Engineer: The target is the regulatory protein RecX from Treponema: MPPEQIVSGSVFIEEKEDDIINAGLAFAAEKKALEYLSRAEQSRAGLYRKLKAKKFEKTAIDKALDHLESASYLSDMRFARAWLNNRKITHSEGRSKLACELAARGIDKETSAAALDDFFAQNDERDACIKALEKCRRLKKDQNKTFAALLRAGFSYNLIRDVLPAADTEFI

The starting minibinder is: MDKEKKIKILEKILKIIKKLKEERKEMKKELEELEKNPEKYPQNKKKIELLKHALKFGEEILDEILEAYEELKKEL

Co-folded model of the target and the binder:
């Protein structure tokens, strides 16, 4: 299939009009994005959804977000770090669960892994597992339910086994 | 393309130019107010940086649109 005509009189004018309209809309989208970014870090995906909800078109949103990203005012890495630090206040979760939550928020695998490496370098995953275990004991879960709950919270089998006392491993 | 259709396109572009100039004027005023007392609220320093960045972006866009407008007007 041949490519679309590069230039004709009518096509050239319509392409230039569209480019101009999209540029004006991209500026409006960036202005709205500034309101969100001035208050908190944003993921690209989250900011896209907020701008889409304000009825901006995809082309204008992408141009605005590309521009903000190129100047580092929008960063999925900074969002991931901020999100993890805020999440730990109310949750005791392991690596696999946090990775899943970041993916759900549009953070790619490479960025998630880097943010989680930094996060667990400063926040011992073993301590989080111990806190989750203490919650299970306050709720009087048996050992099988405790193990399953810790797995669902994102802790690895080996880590869970390491934090359970030897007496607790004599279940069934 | 007939002259009437070209005139309608130019009118759309002028509306965009006018809106961009108004929004930039509002942003310049907001920036001036924030720079008078940048410590008033904790988010003000970041907002100042973002406004300066957006004003530069808007200037580049406005320059491109004005060049395109003048080229289209010459085709009339």
């Amino acid at each position: 299939m041949p490519p679309e005509q590069i230039v004709s009189g009518s096509v050239f004018i319509e392409e230039k009009e569209d480019d101009i309209i999209n540029a004006g809309l991209a500026f409006a989208a960036e202005k709205k994005a500034l309101e969100y970014l001035s208050r908190a870090e944003q993921s690209r995906a989250g900011l896209y959804r907020k701008l889409k909800a304000k009825k901006f078109e995809k082309t204008a949103i992408d141009k605005a977000l590309d521009h903000l990203e190129s100047a580092s005012y929008l960063s999925d890495m900074r969002f991931a770090r901020a999100w993890l630090n805020n999440r730990k206040i109310t949750h005791s979760e392991g690596r696999s669960k946090l990775a899943c939550e970041l993916a759900a928020r549009g953070i790619d695998k490479e960025t998630s892994a880097a943010a989680l490496d930094d996060f667990f370098a400063q926040n011992d995953e073993r301590d989080a597992c111990i806190k989750a275990l203490e919650k299970c004991r306050r709720l009087k879960k048996d050992q099988n339910k405790t193990f399953a709950a810790l797995l669902r919270a994102g802790f690895s089998y080996n880590l869970i086994r390491d934090v359970l006392p030897a007496a607790d491993t004599e279940f069934i | 393309m007939d002259k009437e259709k070209k005139i309608k396109i130019l009118e759309k572009i002028l509306k965009i130019i006018k809106k961009l100039k108004e929004e930039r004027k509002e942003m310049k005023k907001e920036l001036e107010e924030l720079e008078k007392n940048p410590e008033k609220y904790p988010q003000n320093k970041k907002k100042i940086e973002l406004l300066k960045h957006a004003l530069k972006f808007g200037e580049e866009i406005l320059d491109e649109i004005l060049e395109a407008y003048e080229e289209l007007k010459k085709e009339l």

Analyst: Every structure and outcome here is predicted, and none is measured.

Engineer: How does the binder fare with F to L at position 57 and L to M at 72, both in helix 2?

Analyst: The start has no reliable pose, so its contacts are unknown. This mutant scores below it and also lacks one.

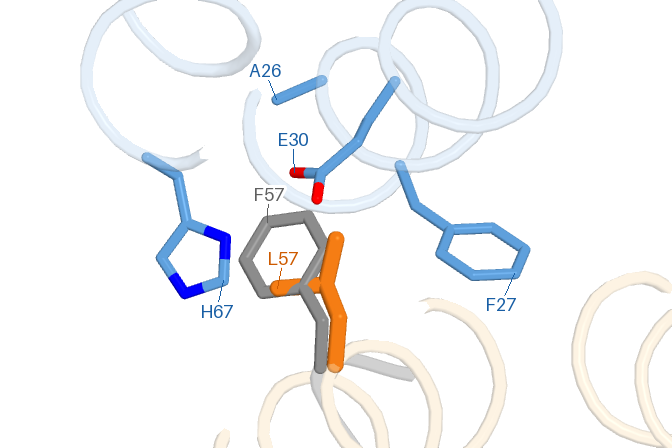
F to L at position 57, old side chain gray and new orange, with target F27, E30 and H67 in blue. Only one of the repeated predictions is pictured each time, with dashes for its possible hydrogen bonds; the text goes by what most predictions agree on, which may be fewer bonds.

Engineer: What about K to A at position 12 and I to M at 16, in helix 1?

Analyst: The modelled interface deteriorates, with no dependable contacts to explain why.

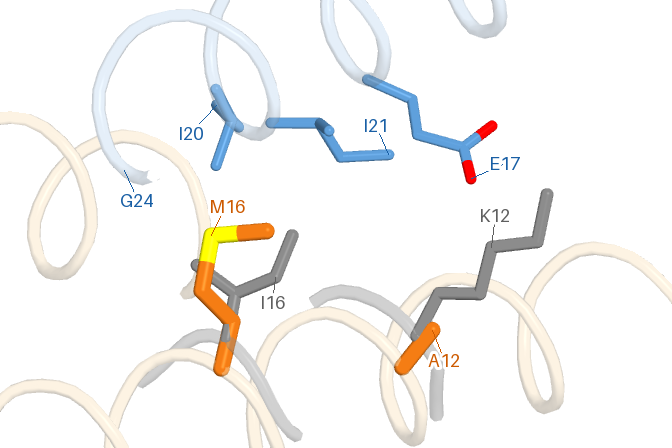
K to A at position 12 and I to M at 16, with target E17, I20 and I21.

Engineer: And E to N at position 39, in the loop?

Analyst: Removing that charge makes little difference, and the placement stays uncertain.

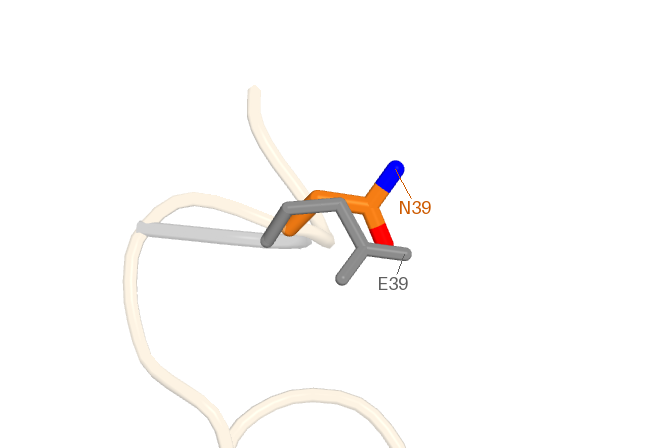
E to N at position 39, with no target residue nearby.

Engineer: E to Q at position 23, in helix 1?

Analyst: The neutral amide scores about level with the start, again without a settled pose.

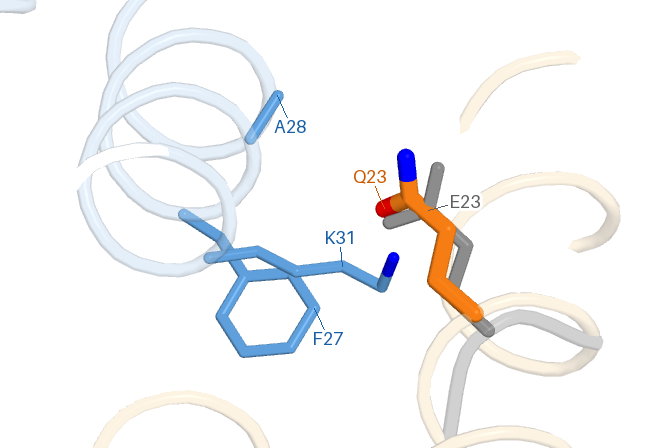
E to Q at position 23, with target F27, A28 and K31.

Engineer: I to L at position 16, plus K to A at 47 and A to F at 54 in helix 2?

Analyst: Together they score below the start. No trustworthy pose emerges to suggest a cause.

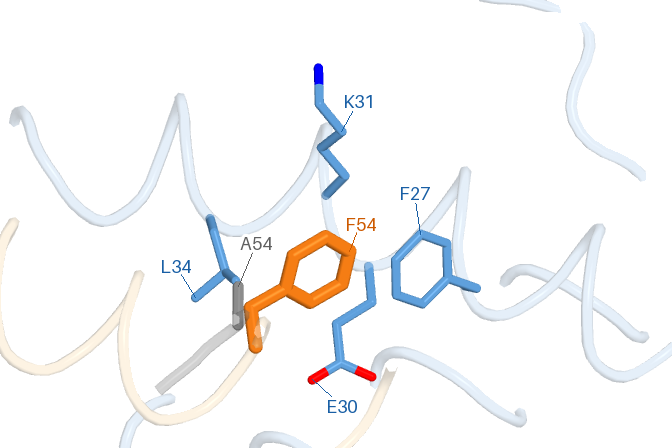
A to F at position 54, with target F27, E30, K31 and L34.

Engineer: K to E at position 6 and L to P at 20 in helix 1, with E to I at 75 in helix 2?

Analyst: The modelled interface deteriorates and remains ill-defined. Proline may disrupt helix 1, though its effect isn't isolated.

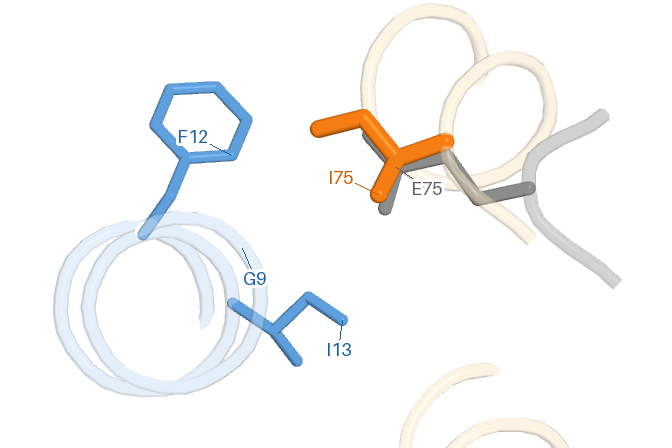
E to I at position 75, with target G9, F12 and I13.

Engineer: G to V at position 58 and E to F at 75, both in helix 2?

Analyst: This mutant scores above the start and becomes the current lead. A clear pose appears, with V58 against target F27 and F75 against target G9, F12 and I13. Either mutation could help by covering nonpolar surface, and replacing glycine may steady the helix.

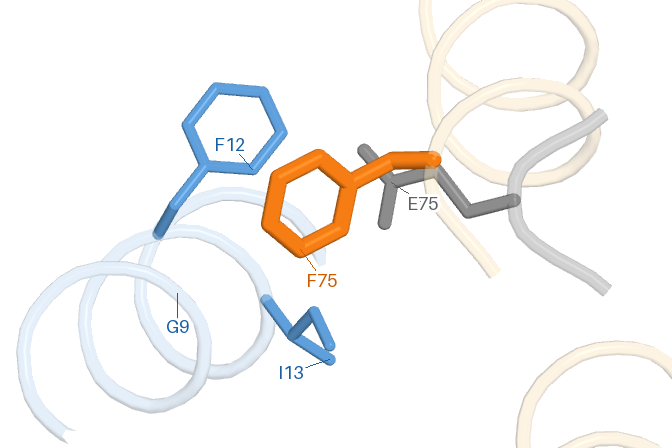
E to F at position 75, with target G9, F12 and I13.

Engineer: I to Y at position 9, in helix 1, and K to E at 47?

Analyst: In the current lead, I9 grazes target I13 and E17, while K47 rests on target S38. The mutant scores far below it and loses its reliable pose. Tyrosine may be too bulky, or the charge reversal may be responsible.

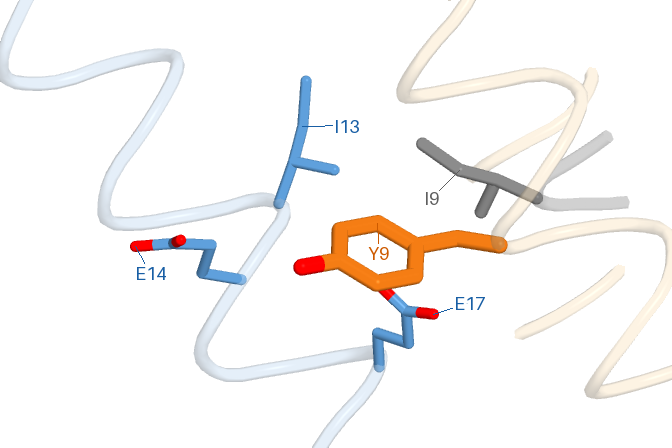
I to Y at position 9, overlaid on the earlier pose, with target I13, E14 and E17.

Engineer: K to H at position 12 and M to Q at 27, both in helix 1?

Analyst: K12 forms a salt bridge with target E17, and M27 lies against target F27 and K31. The modelled interface deteriorates sharply, leaving no credible placement. Losing the positive charge, the nonpolar packing or both could explain it.

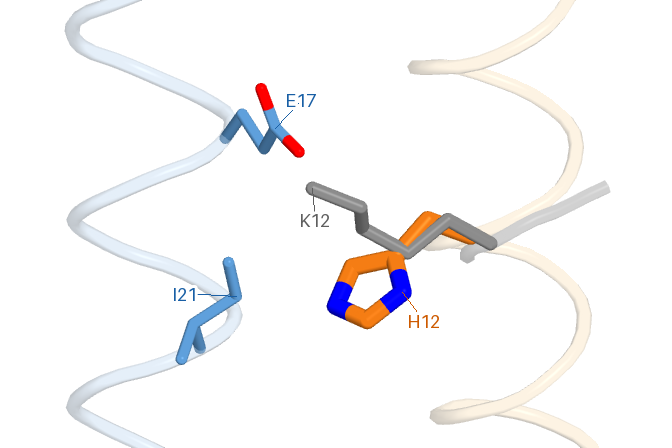
K to H at position 12, with target E17 and I21.

Engineer: I to V at position 9 and A to G at 54?

Analyst: I9 only brushes target I13 and E17, as A54 does target F27 and L34. The modelled interface improves, so both mutations carry forward. V9 settles against target E17, while G54 keeps the same faint contacts. Smaller residues may let the helices seat better, but neither earns separate credit.

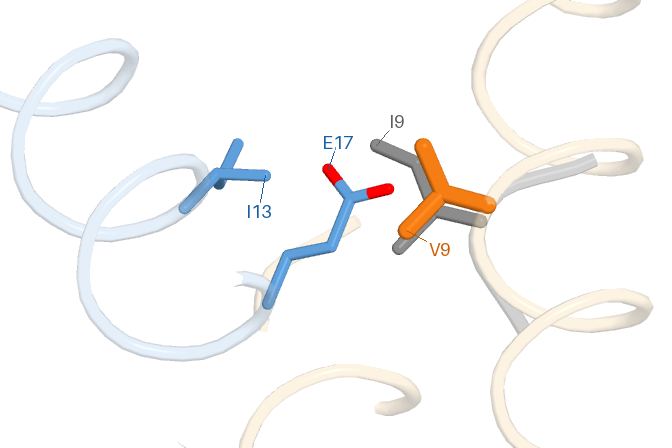
I to V at position 9, with target I13 and E17.

Engineer: What does F to L at position 57 do in this background?

Analyst: F57 contacts target F27, E30 and H67. The mutant roughly ties the current lead and isn't kept. Leucine retains target F27 and E30 but loses H67, suggesting the ring is dispensable.

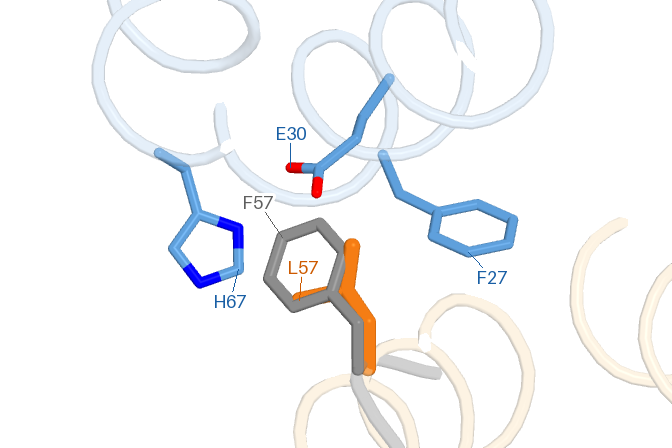
F to L at position 57, with target F27, E30 and H67.

Engineer: E to F at position 23 and F to W at 75?

Analyst: E23 lies against target F27 and salt-bridges target K31, while F75 covers target G9 and I13. This scores far below the current lead, with no dependable pose. Either larger side chain might crowd the interface, and the missing bridge might contribute.

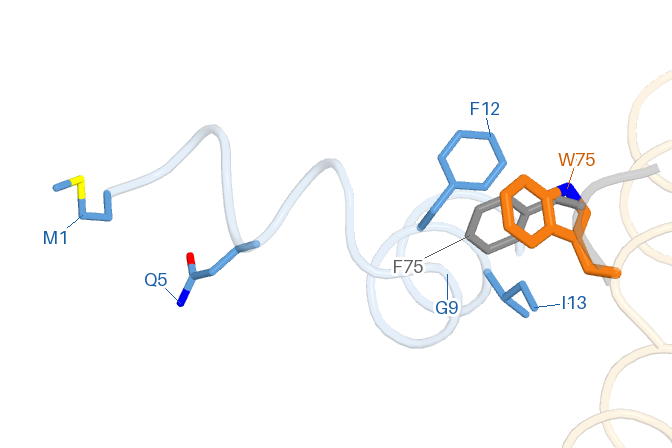
F to W at position 75, with target G9, F12 and I13.

Engineer: F to R at position 57?

Analyst: The ring sits against target F27, E30 and H67. With arginine the modelled interface improves greatly, making this the current lead. R57 keeps those neighbours, adding a salt bridge to target E30 and a hydrogen bond to target H67. Its long stem and charged tip probably suit this partly nonpolar, partly acidic patch. Meanwhile, binder E26 replaces E23 in bridging target K31, and binder H53 shifts its hydrogen bond from target E30 to H67.

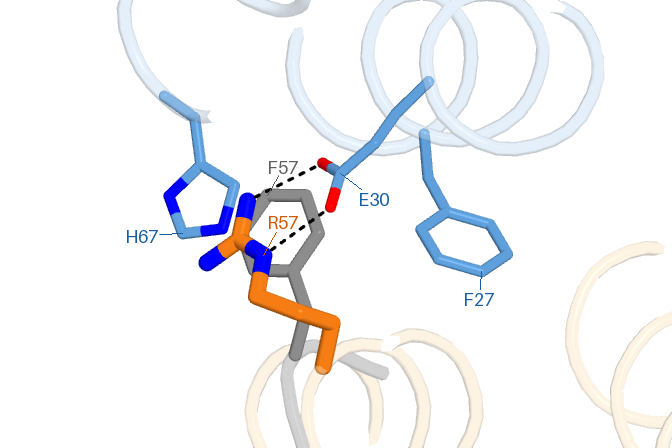
F to R at position 57, with target F27, E30 and H67.

Engineer: E to D at position 26, in helix 1, and L to I at 72?

Analyst: E26 pairs with target K31, and L72 meets target I13 and K16. The result is essentially unchanged, so the current lead stays. I72 keeps those contacts, but the shorter D26 finds no steady partner. New contacts from binder M1 to target S10 and binder K6 to target I13 may compensate.

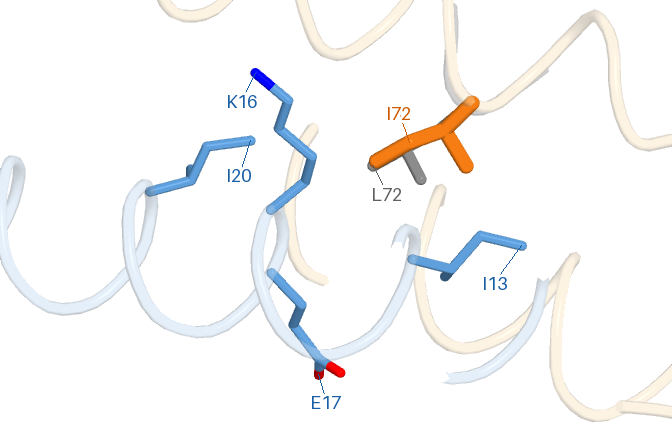
L to I at position 72, with target I13, K16, E17 and I20.

Engineer: I to T at position 16, E to M at 23 and, in helix 2, K to L at 46?

Analyst: I16 touches target I20 and I21, E23 touches target F27 and K31, and K46 skims target L37, S38 and Y73. The mutant scores above the current lead and replaces it. On the target, T16 keeps only I20, M23 adds A28, and L46 rests on S38. Binder K12 also gains target I21, and binder L20 gains target G24. Methionine plausibly suits its largely nonpolar surroundings, but the mutations' effects can't be separated.

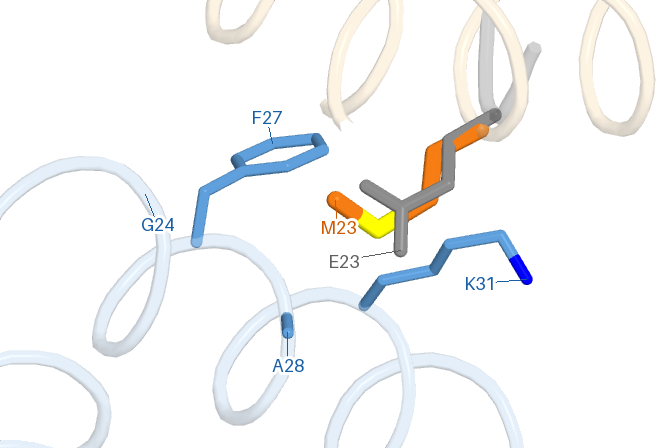
E to M at position 23, with target G24, F27, A28 and K31.

Engineer: L to S at position 46 and H to L at 53, both in helix 2?

Analyst: L46 leans on target S38, while H53 hydrogen-bonds to target H67 and contacts target Y73. The modelled interface deteriorates, so neither is kept. S46 hardly reaches target S38, and L53 keeps target Y73 without the hydrogen bond. Binder E49 also loses its packing against target Y73. These losses probably outweigh binder R57's added packing against target E30.

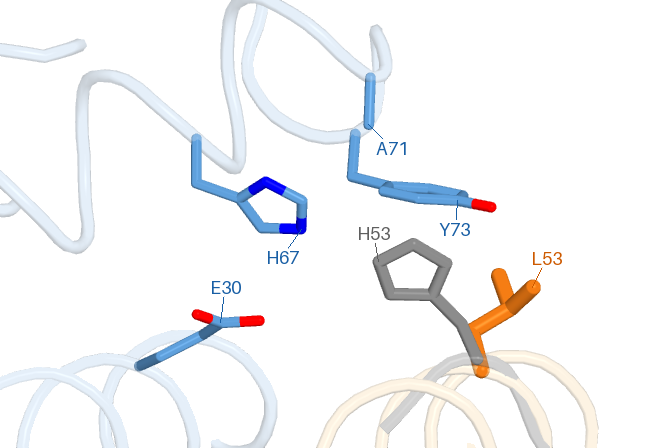
H to L at position 53, with target E30, H67, A71 and Y73.

Engineer: Which design is best overall?

Analyst: The one carrying V9, T16, M23, L46, G54, R57, V58 and F75. It scores far above the start, with a confidently predicted interface: MDKEKKIKVLEKILKTIKKLKEMRKEMKKELEELEKNPEKYPQNKLKIELLKHGLKRVEEILDEILEAYEELKKFL

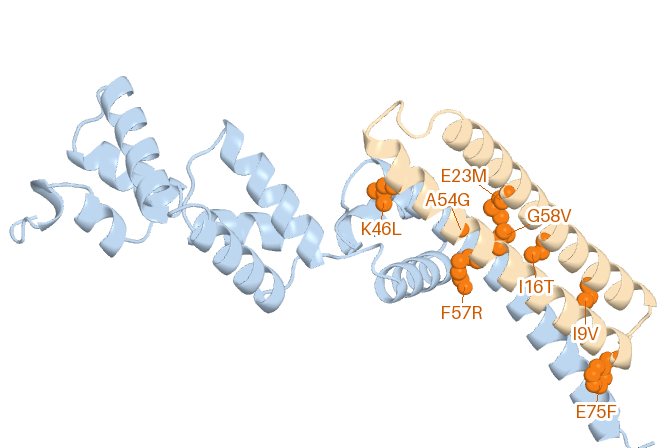
The final complex, target pale blue and binder pale orange, with side chains that differ from the start as orange spheres.

Engineer: What does this target want from a binder?

Analyst: The predictions favor nonpolar packing bordered by matched polar groups. Binder L20, M23, M27, V58 and I61 surround target F27. Binder I13, T16 and I65 cover target I20, and binder V9, L72 and F75 gather around target I13. Binder L46, K47 and L50 meet the patch around target S38.

The clearest single preference is arginine at 57, reaching target E30 and H67. The favored design also has positive K12 facing target E17, acidic E26 facing target K31, and hydrogen bonds from H53 and E49 to target H67 and Y73, respectively.

The predictions caution against large rings at binder positions 9 and 23, tryptophan at 75, proline at 20, glutamate at 47, serine at 46, and replacing K12, M27 or H53. Each caution is tentative, because those mutations come only in combinations.